# Mutating a nanobody against a Chitinimonas Hpt domain

A tryptophan on one of the helices was the most distinctive residue of this site on an Hpt domain-containing protein from Chitinimonas. Around it lay several alanines, a proline, a short loop and a helical stretch bearing three arginines. Nothing here was measured: every structure and every effect on binding is a prediction.

Target sequence: MMDLHGNTTEFQERLLATFWREAQGHIDAMTPLLAWLEPAASGDNQVRALERLFREAHGLKGAAQVVDRPEIAAQSRQLERLVMSVRQCEQPITSAQAAALIDAVAATQHAVLRDKQG

Starting nanobody (VHH, 125 residues): EVQLVESGGGLVQPGGSLRLSCAASGVISSSADAGWFRQAPGKGREFVATHLRSDGSVRTNYADSVKGRFTISRDNAGNSVYLQMNSLRAEDTAVYYCLFMQPSPSDPGDIDLYWGQGTQVTVSS

Structure prediction before any mutation:
């Protein structure tokens, strides 16, 4: 029965370290996609960028839920829902939609960076 | 595999100009899109400009903070992208990264993104 409490602590530390690495990967992957979300960028690559942004938000939401990080999960969910609504229109995104996506990505990235610090 | 190399960075006074270049050393699709991003110390990467070719025409887009001062352009072959930066300001100090974006050959619903290693731009008196 030696070190059972210590083994639990080590497991939690590994889980969090894995989460921060994965979360950093998600938010880093979001930044380049923003360039293709402007109305002027309409086309097949914009569709691909929206699909990728959805996947990154969805993955971050799931990971944050596993490690009980509710602010990150909430921001990721808001971003995920906004991306889905834009995808469903099947029209070039508007300037208002682009601004909202940019703001939602920034909020998600800030939530990860703030939580990671402390 | 595709590698991107940025050049043209350096130290410049406020109000000065620089021209950044980015060359791809691999196969880039003729329909690939290109762009420039930047990262100031302690901040995340920020969109600067895009040069889009994927729909068969050329379209450009700029971040509001650089519109009217920066111009993105591309060579005819499409393997090089440029950023002409005029009227530079201290807040333009950052590492500048180019990127290319194209459909993934193995998964057409996905994208391949290629980043350069970055070139430093410092705007200081």
């Amino acid at each position: 029965m030696m070190d059972l409490h210590g083994n639990t602590t080590e497991f939690q530390e590994r889980l969090l370290a894995t989460f921060w690495r994965e979360a950093q990967g998600h938010i880093d992957a979001m930044t380049p996609l923003l360039a293709w979300l402007e109305p002027a960028a309409s086309g097949d690559n914009q569709v691909r960028a929206l699909e990728r942004l959805f996947r990154e938000a969805h993955g971050l939401k799931g990971a944050a839920q596993v490690v009980d990080r509710p602010e990150i999960a909430a921001q990721s969910r808001q971003l995920e829902r906004l991306v889905m609504s834009v995808r469903q229109c099947e029209q070039p995104i508007t300037s208002a939609q682009a601004a909202a996506l940019i703001d939602a990505v920034a909020a998600t990235q800030h939530a990860v960076l703030r939580d990671k610090q402390g | 595999e595709v590698q991107l190399v940025e050049s043209g960075g350096g130290l410049v006074q406020p109000g000065g100009s620089l021209r950044l270049s980015c060359a791809a050393s691999g196969v880039i699709s003729s329909s690939a899109d290109a762009g420039w991003f930047r990262q100031a110390p302690g901040k995340g990467r920020e969109f600067v400009a895009t040069h889009l070719r994927s729909d068969g025409s050329v379209r450009t887009n700029y971040a509001d903070s650089v519109k009217g001062r920066f111009t993105i352009s591309r060579d005819n072959a499409g393997n090089s992208v440029y950023l002409q930066m005029n009227s530079l300001r201290a807040e333009d100090t950052a590492v500048y990264y180019c990127l290319f974006m194209q459909p993934s050959p193995s998964d057409p619903g996905d994208i391949d993104l290629y980043w350069g290693q970055g070139t430093q731009v410092t705007v200081s008196s």

Numbering runs sequentially along each chain, without an antibody scheme. In the starting model, that tryptophan, target Trp36, was surrounded by binder Asp33 (CDR1), Thr50 and Leu52 (CDR2), and Leu99 and Met101 (CDR3). The binder's framework covered target Thr31, Pro32 and Ala35, while CDR3 reached target Arg48 and Arg55. Each candidate was made from the best design so far, the incumbent, and compared with it.

## Candidate 1: Gln102Pro

Computed binding went down with Gln102Pro in CDR3. The glutamine had only grazed target Asn45, yet the mutant could not be placed confidently on the target. So little contact hardly explains the loss; proline may instead have restricted the loop's backbone unfavorably.

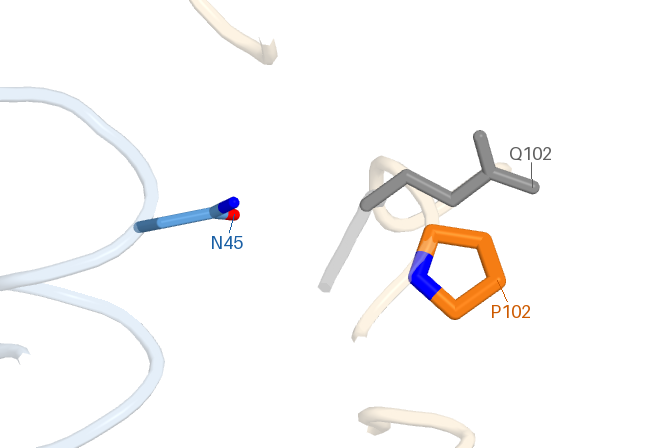
Gln102Pro beside target Asn45, with the old side chain in gray, the new one in orange and the target's residues in blue. Throughout, dashed lines are the polar contacts of just the one model drawn; some don't hold up in repeat predictions, and the text doesn't count them.

## Candidate 2: Leu52Phe

The CDR2 mutation Leu52Phe was predicted to bind far more tightly and became the incumbent. Leucine had rested against target Trp36 and Ala41; phenylalanine kept both and added Ala40. Its broader, flat ring probably covered this nonpolar patch more completely.

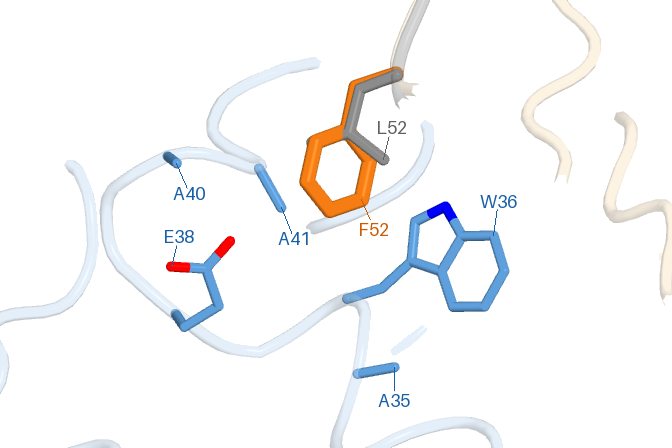
Leu52Phe with target Ala35, Trp36, Glu38, Ala40 and Ala41.

## Candidate 3: Asp55Gly

Asp55Gly, also in CDR2, left computed binding about level and was not kept. The aspartate had brushed target Ser42, whereas glycine made no lasting contact, and binder Met101 lost its packing against target Asn45. Neither contact appeared to matter much here.

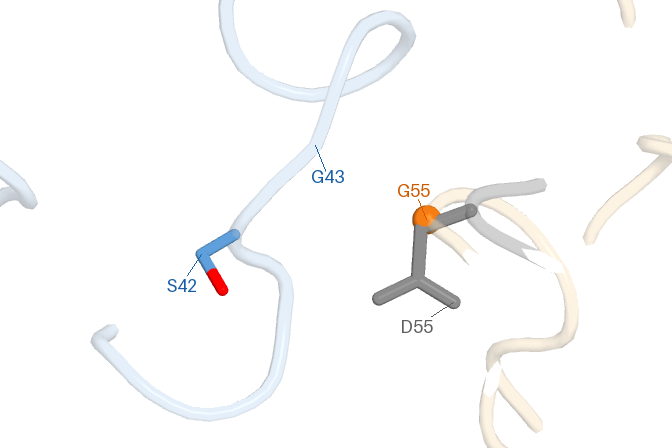
Asp55Gly near target Ser42 and Gly43.

## Candidate 4: Phe52Gly

Phe52Gly ranked far worse. It removed the CDR2 ring that lay against target Trp36, Ala40 and Ala41, and no reliable binding mode emerged. The order of phenylalanine, then leucine, then glycine suggested that this position rewarded hydrophobic bulk.

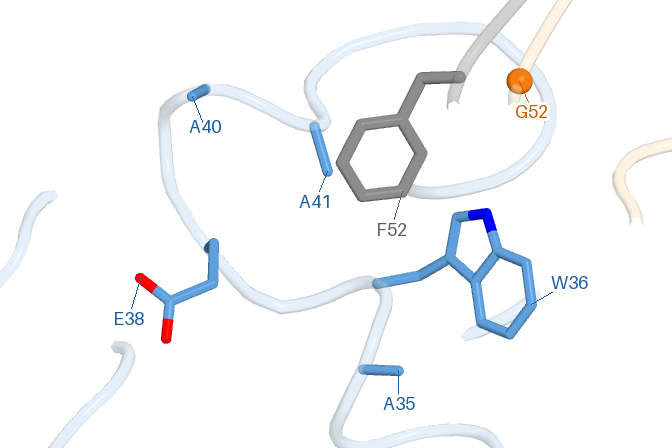
Phe52Gly facing target Trp36, Ala40, Ala41 and their neighbors.

## Candidate 5: Met101Gly + Ile111Leu

With Met101Gly + Ile111Leu in CDR3, computed binding went up, and both mutations were carried forward. Met101 had packed against target Trp36, Asn45 and Ala49, while glycine only skimmed the first two. Ile111 had leaned on target Arg48 and Arg52. Leucine instead contacted Trp36, Asn45, Arg48 and Ala49, keeping the backbone hydrogen bond to Arg52.

Leucine thus seemed to take over the space that methionine vacated, although neither mutation can be credited alone. Elsewhere, binder Phe37, Phe52 and Leu99 gained contacts with target Thr31, Ala35 and Pro32, respectively, and binder Thr50 lost touch with Trp36.

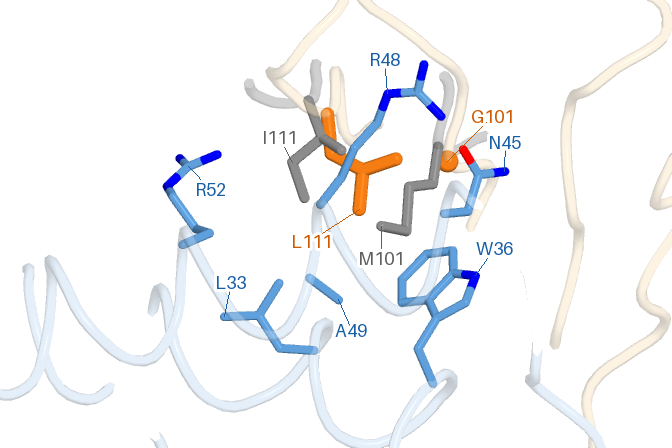
Met101Gly + Ile111Leu among target Trp36, Asn45, Arg48, Ala49 and Arg52.

## Candidate 6: Leu111Pro

Leu111Pro was predicted to be severely damaging. The CDR3 leucine had spanned target Trp36, Asn45, Arg48 and Ala49, but the proline variant had no dependable pose. Proline's short ring presumably could not fill that space, and it may have distorted the backbone that bonded to target Arg52.

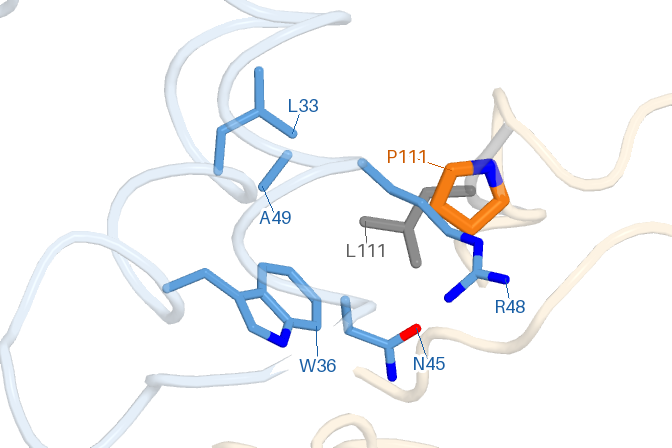
Leu111Pro laid onto the incumbent's pose, with target Trp36, Asn45, Arg48 and Ala49.

## Candidate 7: Arg59Trp

Computed binding fell sharply with Arg59Trp in CDR2. Arginine had hydrogen-bonded to the backbone of target Ala40 and Ser42, whereas tryptophan lay against Glu38, Ala40 and Ala41. The pose shifted, and binder Phe47, Phe52 and Asn61 lost contacts with target Ala35, Ala40 and Glu38, respectively. Backbone carbonyls suit a flexible donor such as arginine, and the new packing apparently could not compensate.

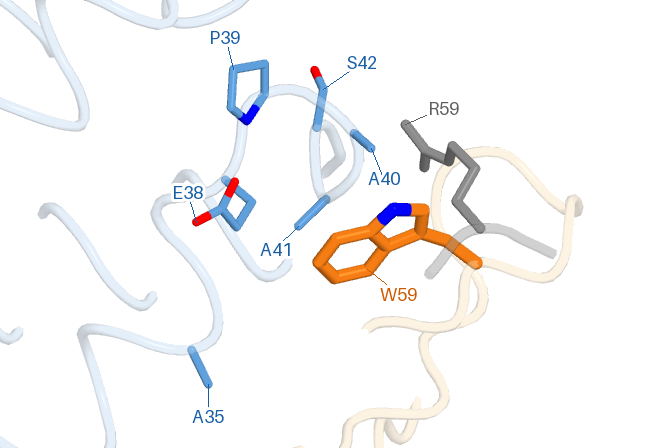
Arg59Trp against target Ala35 and the stretch from Glu38 to Ser42.

## Candidate 8: Asp33Tyr

The CDR1 mutation Asp33Tyr ranked far below the incumbent. Aspartate had hydrogen-bonded to target Trp36 and Asn45 while also touching the tryptophan's surface. With tyrosine, the binder's placement became uncertain. A small carboxylate can accept hydrogen bonds from both an indole and an amide, an arrangement that a bulky phenol probably could not reproduce.

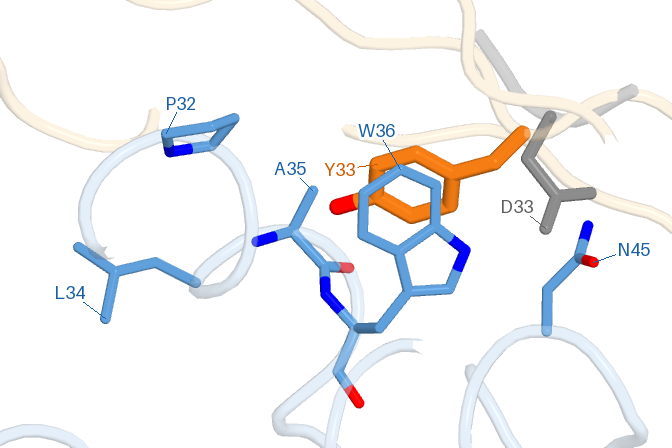
Asp33Tyr superimposed on the incumbent's pose, near target Pro32, Ala35, Trp36 and Asn45.

## Candidate 9: Pro103Arg + Gly109Tyr

The CDR3 pair Pro103Arg + Gly109Tyr was predicted to bind much more weakly. Pro103 had rested on target Arg48, and Gly109 had lightly touched Arg48 and Glu51; the double mutant gave no trustworthy complex. Positive charge near Arg48 may have been repelled, or the loop may have needed its proline or glycine for shape. The two effects were not separated.

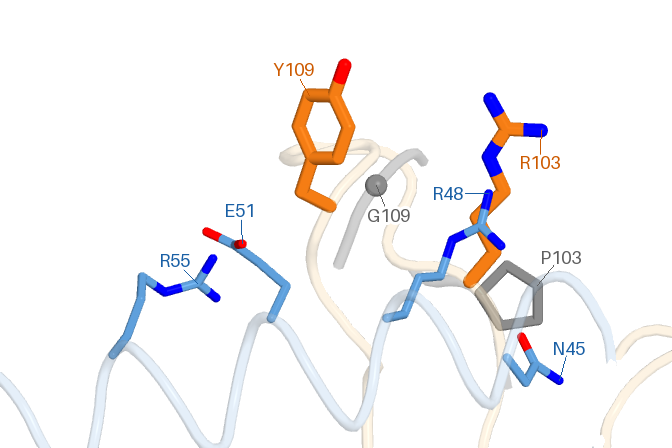
Pro103Arg + Gly109Tyr with target Asn45, Arg48, Glu51 and Arg55.

## Candidate 10: Pro108Gln

Pro108Gln was predicted to be tolerated, ranking about the same, so the incumbent stayed. Both residues hydrogen-bonded to target Arg48 through their backbone, which probably explains why the side chain mattered little at this CDR3 position.

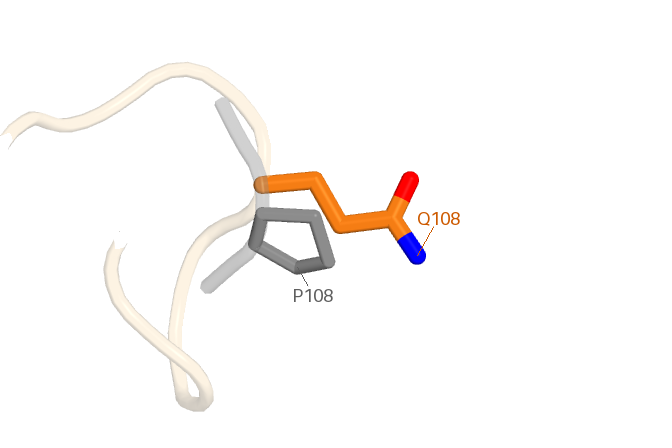
Pro108Gln, with no target residue close enough to draw.

## Candidate 11: Leu111Asn

Leu111Asn sent computed binding steeply down. In place of leucine's packing against target Trp36, Asn45, Arg48 and Ala49, there was no convincing pose. Asparagine is roughly leucine's size but polar, so this CDR3 position appeared to need hydrophobic character as well as fit.

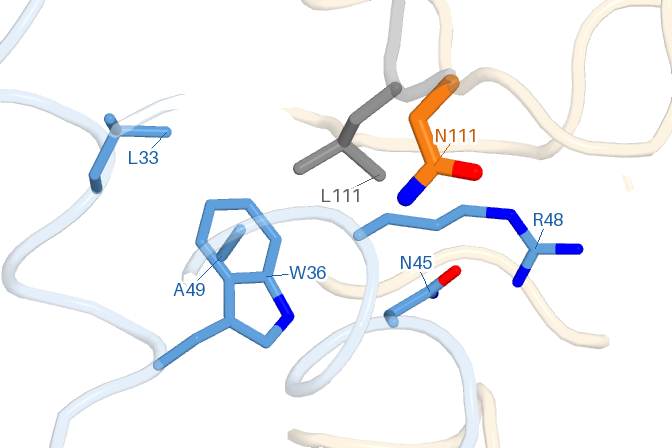
Leu111Asn placed on the incumbent's pose, beside target Trp36, Asn45, Arg48 and Ala49.

## Candidate 12: Leu99Tyr

Leu99Tyr in CDR3 ranked much worse. Leucine had contacted target Pro32 and Trp36, whereas tyrosine touched Ala35 and Trp36. Binder Phe52 lost its own contact with Ala35, although binder Leu113 gained one with target Leu33. The larger ring may have crowded an already well-filled area.

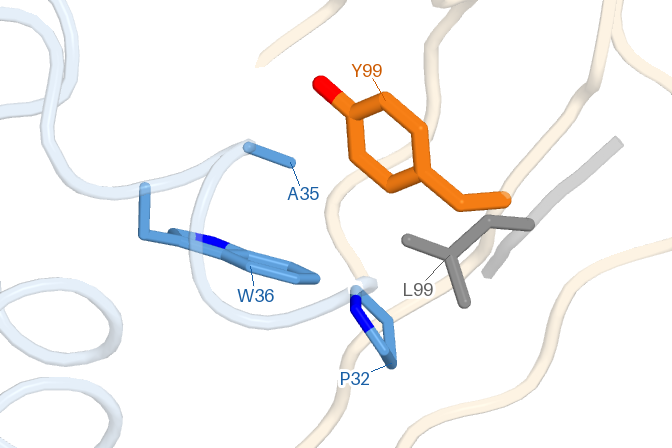
Leu99Tyr next to target Pro32, Ala35 and Trp36.

## Candidate 13: Asp55Gly

Asp55Gly, now made in a design carrying Gly101 and Leu111, was predicted to be advantageous and joined the incumbent. Neither residue held a steady contact with the target, so the contacts do not explain the gain. Glycine may have eased the CDR2 turn, but since the same mutation was neutral earlier, any such benefit would depend on the surrounding design.

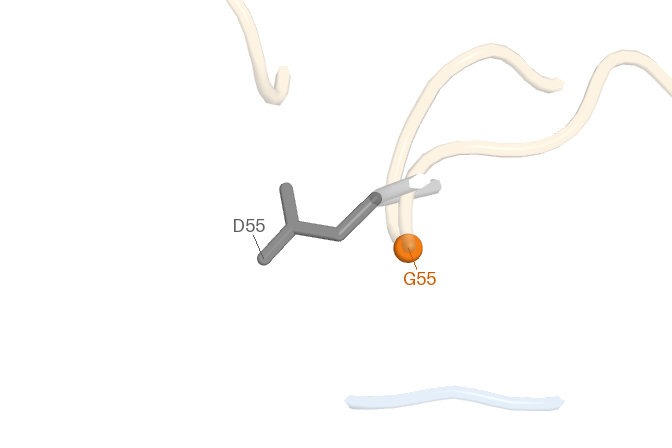
Asp55Gly, with no target residue within drawing distance.

## Candidate 14: Arg59Phe + Leu111Trp

A large drop in computed binding followed Arg59Phe + Leu111Trp, and the complex could not be modelled with confidence. In CDR2, phenylalanine could not supply arginine's hydrogen bonds to the backbone of target Ala40 and Ser42. In CDR3, tryptophan was perhaps too large for leucine's place between target Trp36 and Arg48. Either mutation, or both, could have been responsible.

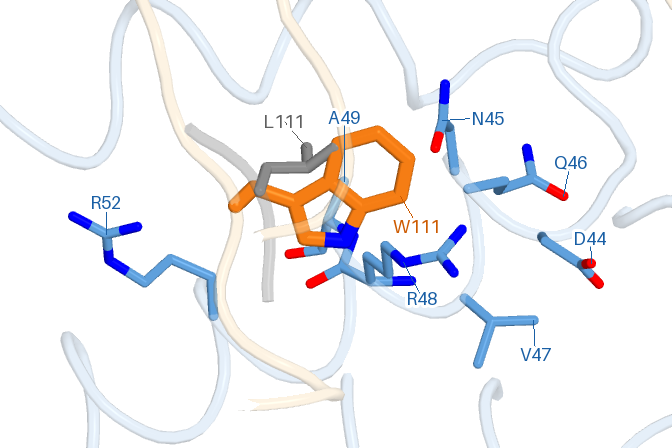
Leu111Trp laid onto the incumbent's pose, with target Asp44 through Ala49 and Arg52.

## Candidate 15: Asp110Thr

Asp110Thr was predicted to bind more weakly. The CDR3 aspartate had formed salt bridges with target Arg52 and Arg55, while neutral threonine only grazed those residues, Arg48 and Glu51. Binder Asp107 picked up a salt bridge to Arg55 and binder Leu113 reached target Leu33, but binder Asn61 lost target Glu38. The substitute bridge apparently did not make up for a charge placed between two arginines.

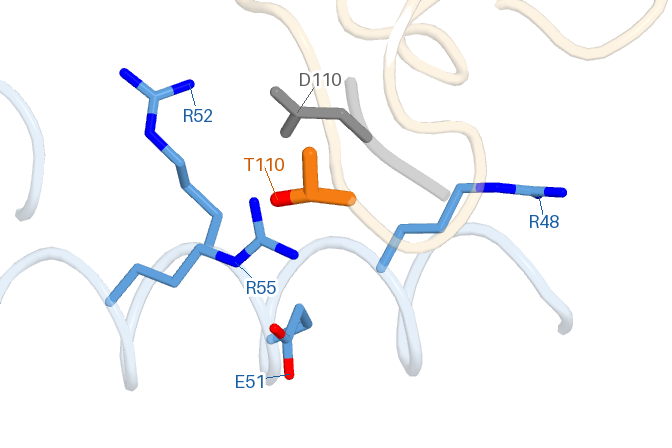
Asp110Thr facing target Arg48, Glu51, Arg52 and Arg55.

## The final design and what this target wants

The best design was candidate 13, carrying Leu52Phe + Asp55Gly + Met101Gly + Ile111Leu. It ranked far better than the start, and its interface was predicted with confidence.

Final sequence: EVQLVESGGGLVQPGGSLRLSCAASGVISSSADAGWFRQAPGKGREFVATHFRSGGSVRTNYADSVKGRFTISRDNAGNSVYLQMNSLRAEDTAVYYCLFGQPSPSDPGDLDLYWGQGTQVTVSS

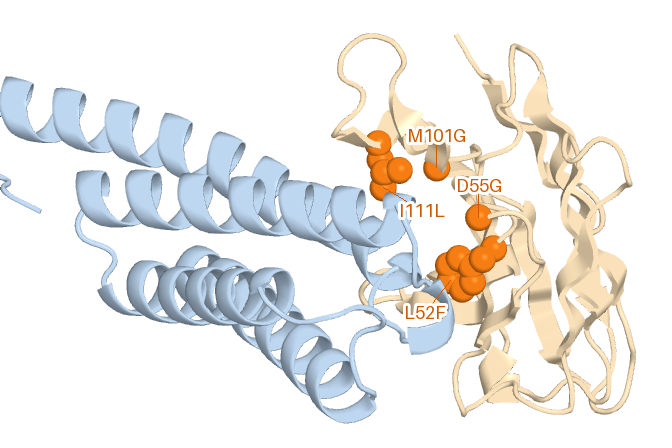
The whole final complex, with the target in pale blue, the binder in pale orange and the side chains that differ from the start as orange spheres.

Above all, the predictions favored a snug hydrophobic enclosure of target Trp36. On the binder, that meant an aromatic ring at 52 and leucines at 99 and 111, the latter alongside glycine at 101. Framework Phe37, Phe47 and Trp115 covered the adjoining target patch of Thr31, Pro32 and Ala35, though they were never varied.

Around that core, the predictions favored three polar anchors on the binder: Asp33 for target Trp36 and Asn45, Arg59 for the backbone of target Ala40 and Ser42, and Asp110 for target Arg52 and Arg55. Binder position 108 accepted glutamine, and glycine at 55 helped only in the later background.

The changes to avoid in the binder, by these predictions, were stripping the side chain from 52, putting aromatics at 33, 59 or 99, placing proline or a polar residue at 111, and removing the charge at 110. Proline at 102 was also disfavored, as were the pairs Pro103Arg + Gly109Tyr and Arg59Phe + Leu111Trp.